# A nanobody against a Halomonadaceae type III secretion protein

The starting nanobody lays CDR2 and its framework across the target's helices. Binder L50, L52 and W56 cover a hydrophobic patch around target L82 and F101, while binder D31 and D54 pair with basic residues nearby. The framework follows the helix carrying target L105, R108 and E112, and CDR3 contributes little.

The target, a type III secretion protein from Halomonadaceae (possibly one domain of it): MNDNDDRDAADLLHLMGHLYLKSGQAQRGLALLLIANRMAPDHLGVLHALCRGFLTTGNGQRAINVIARLEASGQHDNTLLLLRSRAEWLNGEHASARQHFQTYLERRKREEGRLGPPSTDANQRGEPAA

The starting nanobody: QVQLQESGGGLVQAGGSLRLSCKASGIILSDWDVTWYRQAPGKERELVALILSDGWEGTVDSVKGRFTISRDNVQNTVYLEMNNLKPEDTAVYYCNARNGRKGLTYWGQGTQVTVSS

In silico complex, binder last:
Amino acid sequence: MNDNDDRDAADLLHLMGHLYLKSGQAQRGLALLLIANRMAPDHLGVLHALCRGFLTTGNGQRAINVIARLEASGQHDNTLLLLRSRAEWLNGEHASARQHFQTYLERRKREEGRLGPPSTDANQRGEPAA
Amino acid sequence: QVQLQESGGGLVQAGGSLRLSCKASGIILSDWDVTWYRQAPGKERELVALILSDGWEGTVDSVKGRFTISRDNVQNTVYLEMNNLKPEDTAVYYCNARNGRKGLTYWGQGTQVTVSS
């Protein structure tokens, strides 16, 4: 079975879109990510980057739609709560945004309590982010 | 090797101001989510403010309007500007850098902030 050229192109567009977002060229990054999403609709990395692109360009409702797609695919990480809070704030849904941010903080506090306290000898320890 | 070094703590009277710095070596902080935590004696460590790699800034309600987080990419440093300080802000303040894509987290050693009445 041959590798799909469309899959390879979507991976390249994802990387380029991410780099444009990181460089502050959010509209250009978003355009590339939208193409990548059409080529690979289930690509989680593209969906995460697309969500951030919508947030940085002020498109709260479109960011919420992407978050819903991520949740439907089984994504549950605490970062999605923060992304949702940011999107809701952009949409003027301030009470819901505050509630989701508070929930994010509570979960982050529990996660922090499970990680060892910092020390000089342990400062280089890598902990899983999710 | 990666190091985060906090500075700028000290003793200040209530109502005063301090600016904490978190300077990094071995990583480029603008690629990381950076968080300030604090821990008062006998209490659990709590998140105070964060700045994400995409530039979004957030603060907890207890310091809203008083603390501002910012980043200087040239200095590879994240700041916590603390104004109108209260005795309940007394704590050791820690800088944390997190990169979810790499699965890496680093902590600084902390800087003491003491706010007197």
């Amino acid at each position: 079975m041959n590798d799909n050229d469309d899959r390879d192109a979507a991976d390249l567009l994802h990387l380029m879109g991410h780099l444009y977002l990181k460089s502050g060229q959010a509209q250009r990054g978003l355009a590339l990510l939208l193409i990548a999403n059409r080529m690979a609709p289930d690509h989680l990395g593209v969906l995460h980057a697309l969500c951030r692109g919508f947030l940085t360009t002020g498109n709260g409702q479109r960011a919420i739609n992407v978050i819903a797609r991520l949740e439907a695919s089984g994504q549950h990480d605490n970062t999605l709560l923060l992304l949702r809070s940011r999107a809701e704030w952009l949409n003027g849904e301030h009470a819901s945004a505050r509630q989701h941010f508070q929930t994010y903080l509570e979960r982050r506090k529990r996660e922090e309590g499970r990680l060892g306290p910092p020390s000089t000898d342990a400062n280089q320890r890598g902990e899983p982010a999710a | 090797q990666v190091q985060l070094q906090e500075s700028g703590g000290g003793l200040v009277q209530a109502g005063g101001s301090l600016r904490l710095s978190c300077k990094a070596s071995g990583i480029i902080l603008s690629d990381w989510d950076v968080t300030w935590y604090r821990q008062a004696p006998g209490k659990e460590r709590e998140l105070v403010a964060l700045i994400l790699s995409d530039g979004w800034e957030g603060t907890v309600d207890s310091v809203k309007g008083r603390f501002t987080i910012s980043r200087d990419n040239v200095q590879n440093t994240v700041y916590l500007e603390m104004n109108n300080l209260k005795p309940e802000d007394t704590a050791v303040y820690y800088c944390n850098a997190r990169n979810g894509r790499k699965g890496l987290t680093y902590w600084g050693q902390g800087t003491q902030v003491t706010v007197s009445s």

Numbering is sequential along each chain, not an antibody scheme. All structures and changes in binding here are computed, not measured.

## CDR2 and the base of CDR3

The first step is W56S/R98K. Binder W56 rests on target L82 and R86, and binder R98 pairs with target E111 while sitting near the like charge of target R108. The variant is a much poorer predicted binder and has no reliable pose. Losing the large ring is a plausible cause, though neither substitution is isolated.

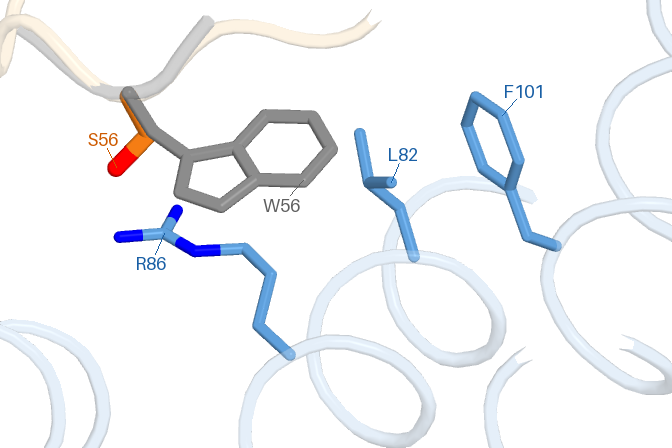
W56S overlaid on the earlier pose near target L82, R86 and F101, with the old side chain gray, the new one orange and target residues blue. Dashes in these pictures mark polar contacts in a single prediction; the text goes by what most predictions agree on, which may be fewer bonds.

Back on the starting design, L52R/W56Y/R98K/T105N changes the same two positions, plus L52, which touches target L82, and T105, which has no steady partner. Predicted affinity falls sharply, and the nanobody cannot be placed with confidence. An arginine may be unwelcome between target L82 and the basic residues beside it.

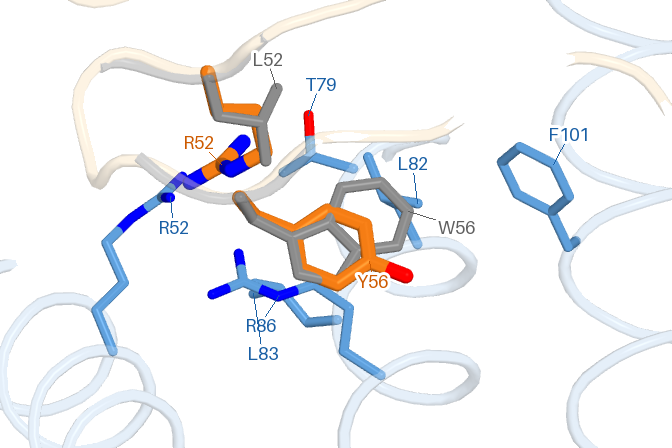
W56Y and L52R overlaid on the earlier pose near target R52, L82 and R86.

## CDR3 and the target's tail

T105R alone lengthens that unengaged CDR3 side chain and makes it positive. It is predicted to strengthen binding and becomes the running best. The arginine forms salt bridges with target E112 and E127 and hydrogen-bonds to the backbone of target E127 and P128. It probably helps by linking the helix to the acidic C-terminal tail.

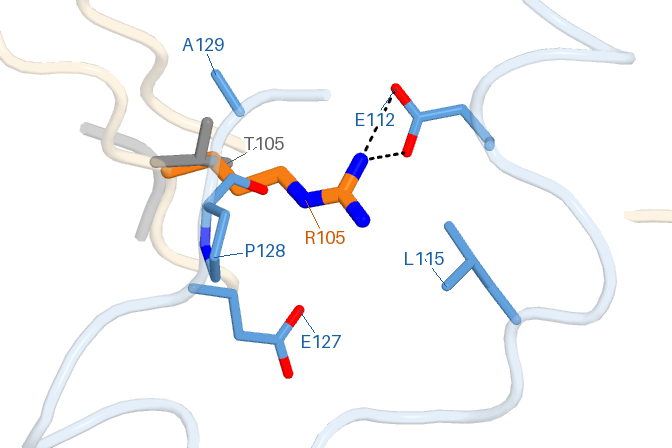
T105R with target E112, E127 and P128.

Next comes W32D/R98E/N99Q/G103R. Binder W32 and N99 have no lasting contacts, binder R98 now lies between target R108 and E112, and G103 makes a backbone hydrogen bond with target A129. Predicted affinity rises, and all four are carried forward. Binder E98 packs against target A129, R103 also reaches the backbone of target A130, and framework Y37 gains a hydrogen bond to target E112. Relief of the repulsion with target R108 may contribute, but the credit belongs to the set.

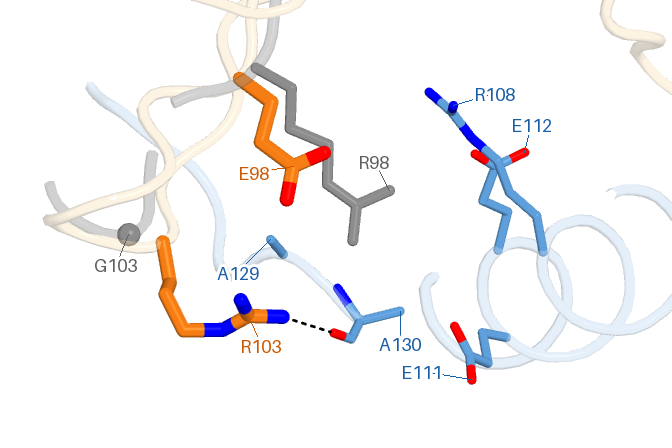
G103R and R98E with target R108, E112, A129 and A130.

In T35S/S53G/E98D/L104I, the outgoing residues touch target R108, K22 (only just), A129 and G126, respectively. Together the substitutions are predicted to diminish binding greatly. Binder S35 keeps its hydrogen bond but loses its packing, D98 has no steady contact, and framework L47 leaves target L105. I104 stays on target G126, and G53 gains a backbone hydrogen bond to target K22. The shorter side chains probably leave the interface looser.

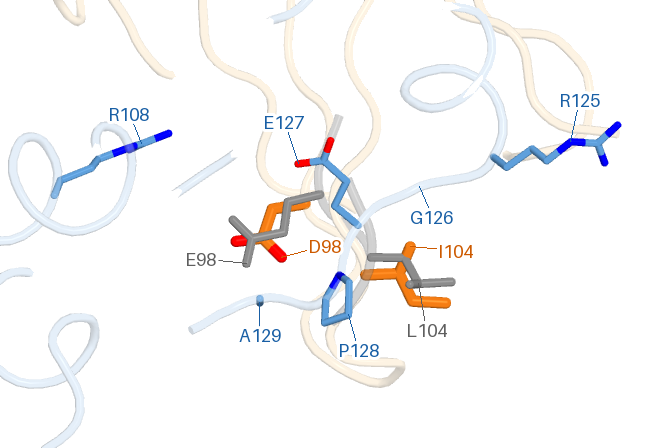
L104I and E98D with target R108, G126 and A129.

## The hydrophobic patch and the tail's tip

W56F trims the ring that, in the running best, spans target L82, R86 and F101. This substitution alone gives a far poorer predicted binder. Phenylalanine holds target L82 and R86 but misses F101, suggesting that the full breadth of the indole matters.

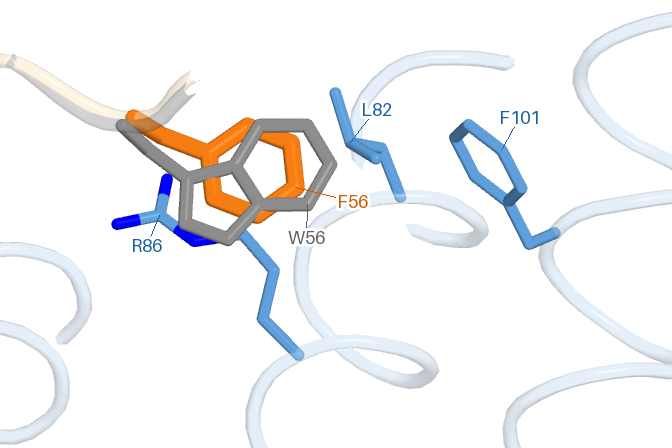
W56F with target L82, R86 and F101.

L52Q/W56F combines that change with a polar replacement for a leucine lying against target L82 and R86. It is predicted to weaken binding severely. Binder Q52 hydrogen-bonds to target R86 and still touches L82, but F56 retains only R86, and binder T35 and L47 lose contacts with target R108. The new hydrogen bond apparently cannot make up for the smaller ring.

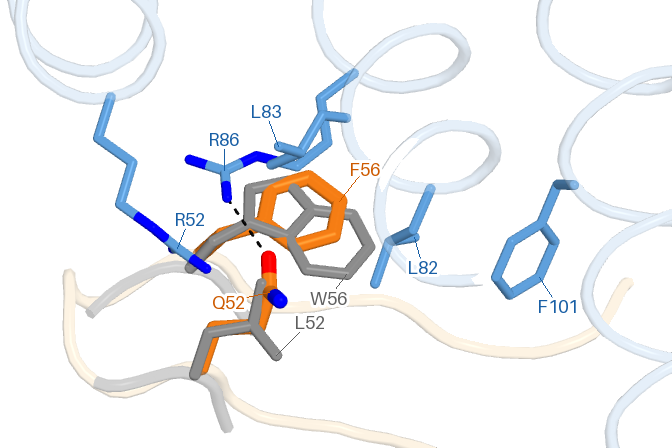
L52Q and W56F with target L82, R86 and F101.

R103G restores glycine where the arginine hydrogen-bonds to the backbone of target A129 and A130. Predicted affinity is essentially unchanged, and the running best keeps R103. The bond to target A129 survives because it needs only main chain, so the side chain seems to add little in this pose.

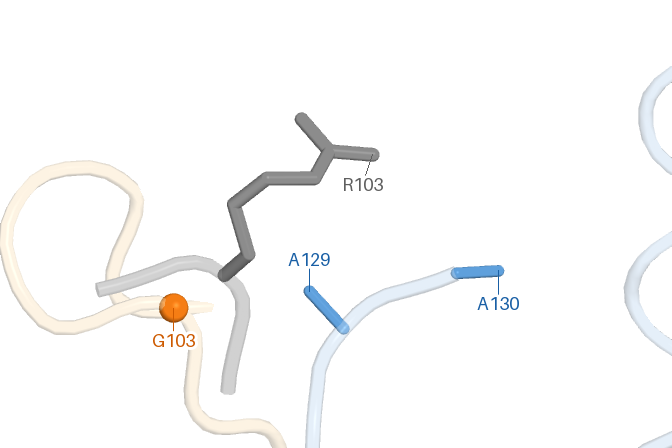
R103G with target A129 and A130.

W56E puts an acid in place of the ring covering target L82, R86 and F101. Predicted affinity falls steeply, with no dependable pose. Glutamate could in principle pair with target R86, but this spot seems to need nonpolar surface more than complementary charge.

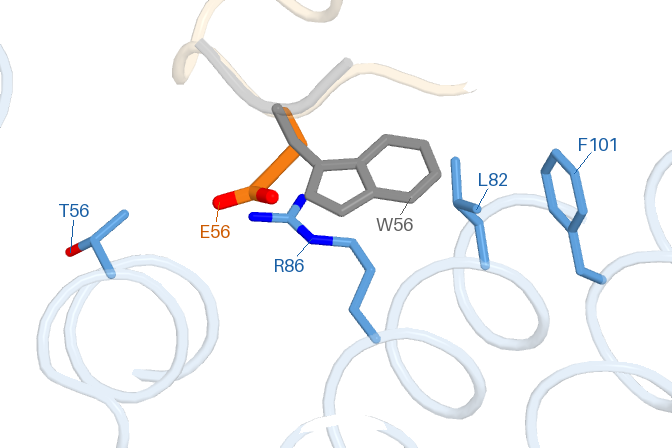
W56E overlaid on the earlier pose near target L82, R86 and F101.

## Around target K22 and along the CDRs

D31G/G58P removes a salt bridge to target K22 and stiffens CDR2 at a glycine with no steady contact. The pair is predicted to boost binding and joins the running best. Binder P58 packs on target F101. G31 only grazes target K22, but binder I28 and S30 now hydrogen-bond to that lysine, while T35 and Y37 give up their hydrogen bonds to the target helix. The nanobody appears to settle differently, and either substitution could be responsible.

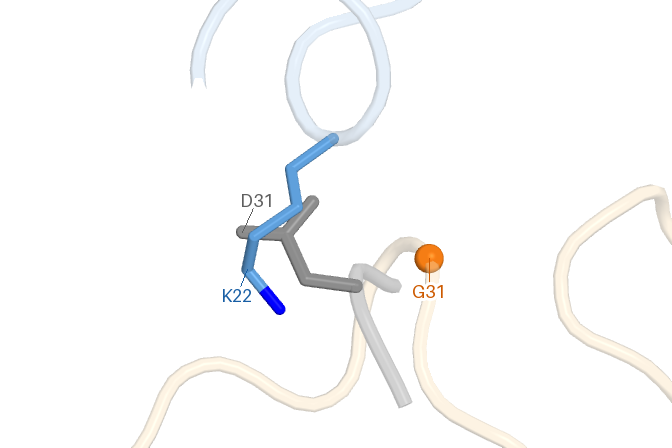
D31G beside target K22, with the old binder overlaid on the new pose.

S30D/E98R/R103P/R105K acts on this new arrangement. Binder S30 hydrogen-bonds to target K22, and E98 engages target T79, R108 and A129. Binder R103 pairs with target D77 and holds the backbone of A129, while R105 links target E112 and E127. The result is a much poorer predicted binder with no trustworthy pose. Proline cannot donate a backbone hydrogen bond, and arginine at binder position 98 would face target R108; either may contribute.

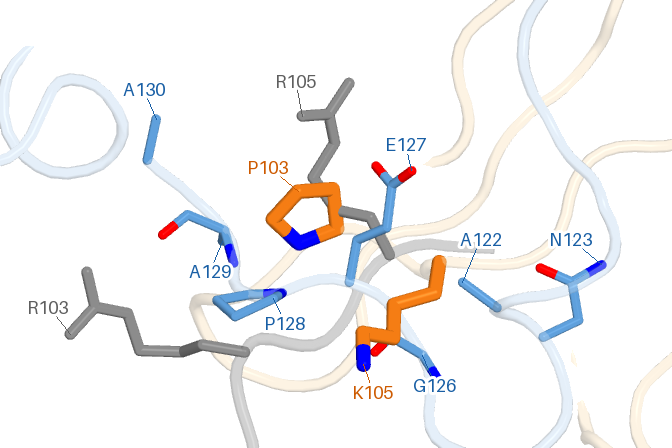
R105K and R103P overlaid on the earlier pose near target E127, P128 and A129.

L50F/R103K enlarges a leucine lying against target L82 and Y104 and shortens the partner of target D77. Predicted affinity falls a long way, and no convincing pose emerges. Since lysine keeps the charge and glycine was tolerated there earlier, crowding by the phenylalanine is the likelier explanation, though it is not tested alone.

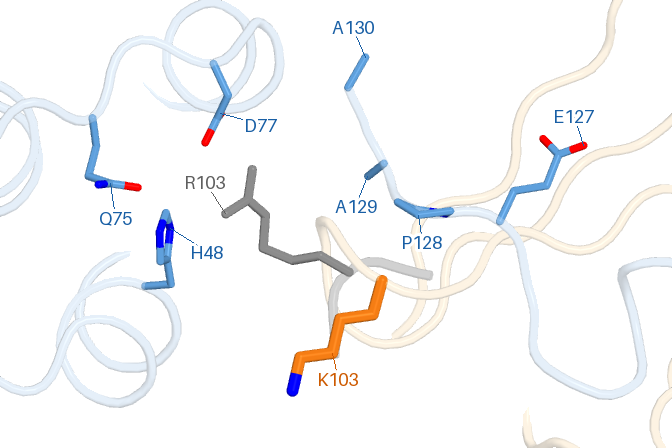
R103K overlaid on the earlier pose near target D77 and A129.

D32I replaces an aspartate that had no partner when introduced but now forms a salt bridge with target K22. It is predicted to diminish binding sharply, leaving the placement uncertain. Isoleucine cannot balance the lysine's charge, a job D32 seems to have inherited from D31.

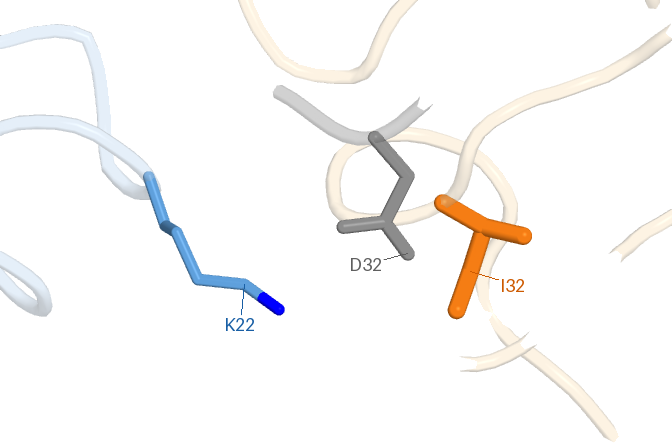
D32I with target K22.

L50V/W56F shrinks both the leucine on target L82 and Y104 and the tryptophan, which now lies across target S85, R86 and W89. The pair is predicted to weaken binding greatly and yields no reliable pose. W56F was already costly alone, so the valine's share is unknown.

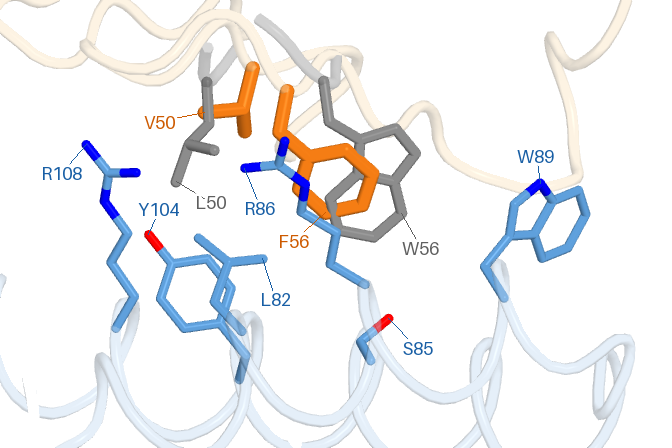
W56F and L50V with target L82, R86, W89 and Y104.

D33Y/L50V pairs the same valine with replacement of an aspartate that forms a salt bridge with target R52. This is a far poorer predicted binder, again without a well-defined placement. Lost charge pairing and thinner packing on target L82 are both plausible causes.

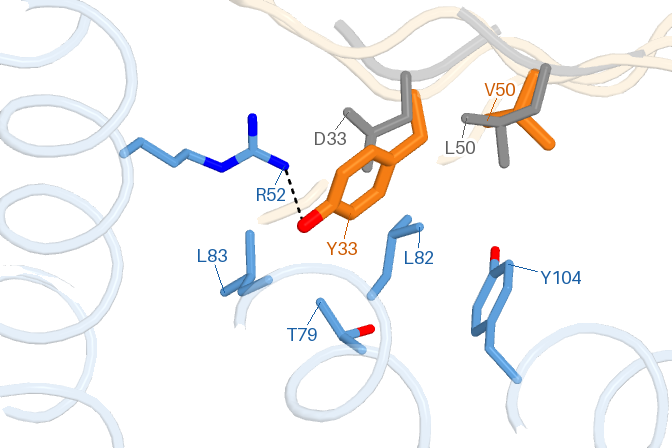
D33Y and L50V with target R52, L82 and Y104.

D33Y/R101M/L104D/R105S changes that aspartate along with three CDR3 residues. Binder R101 lies on target H14, L15 and H18, L104 on target G126, and R105 between target E112 and E127. Predicted affinity falls heavily, and the pose is unresolved. The substitutions remove salt bridges and put an acid near the acidic tail, but their effects cannot be separated.

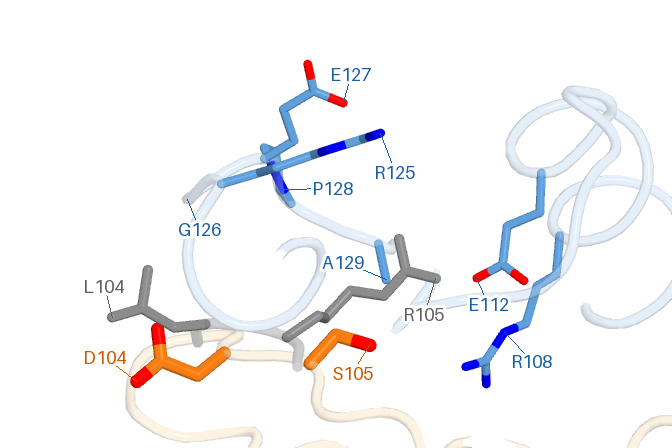
R105S and L104D with target E112, G126 and E127.

## What the target wants

The best design overall carries D31G/W32D/G58P/R98E/N99Q/G103R/T105R. It is a far better predicted binder than the start, with a confidently modelled interface.

Its sequence: QVQLQESGGGLVQAGGSLRLSCKASGIILSGDDVTWYRQAPGKERELVALILSDGWEPTVDSVKGRFTISRDNVQNTVYLEMNNLKPEDTAVYYCNAEQGRKRLRYWGQGTQVTVSS

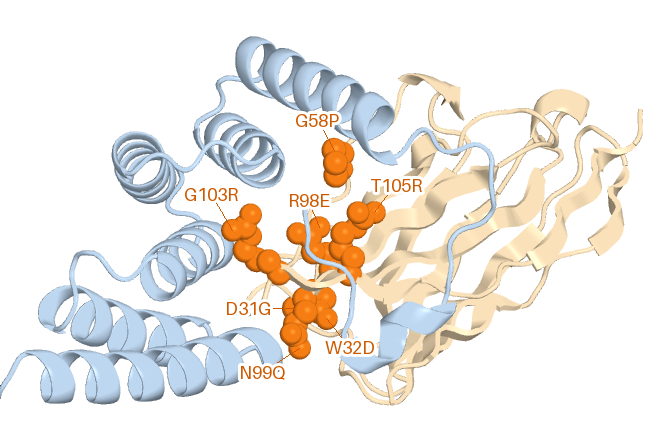
The final complex, with the target pale blue, the binder pale orange and side chains that differ from the start as orange spheres.

The predictions favor a nonpolar CDR2 face over target L82 and its neighbors, with tryptophan at binder position 56, leucines at 50 and 52, and, less certainly, proline at 58 against target F101. Around it they favor matched charges: binder D32 for target K22, D33 for target R52, D54 for target R86, and E98 for target R108. In CDR3 they favor arginine at 105 to join target E112 to the tail, and a backbone at 103 free to bond with target A129.

They most clearly disfavor a smaller or charged replacement for binder W56 and a hydrophobic one for D32, each tested alone. Resizing binder L50, making L52 polar, or replacing D33 or R105 also looks unfavorable, though only from combined substitutions.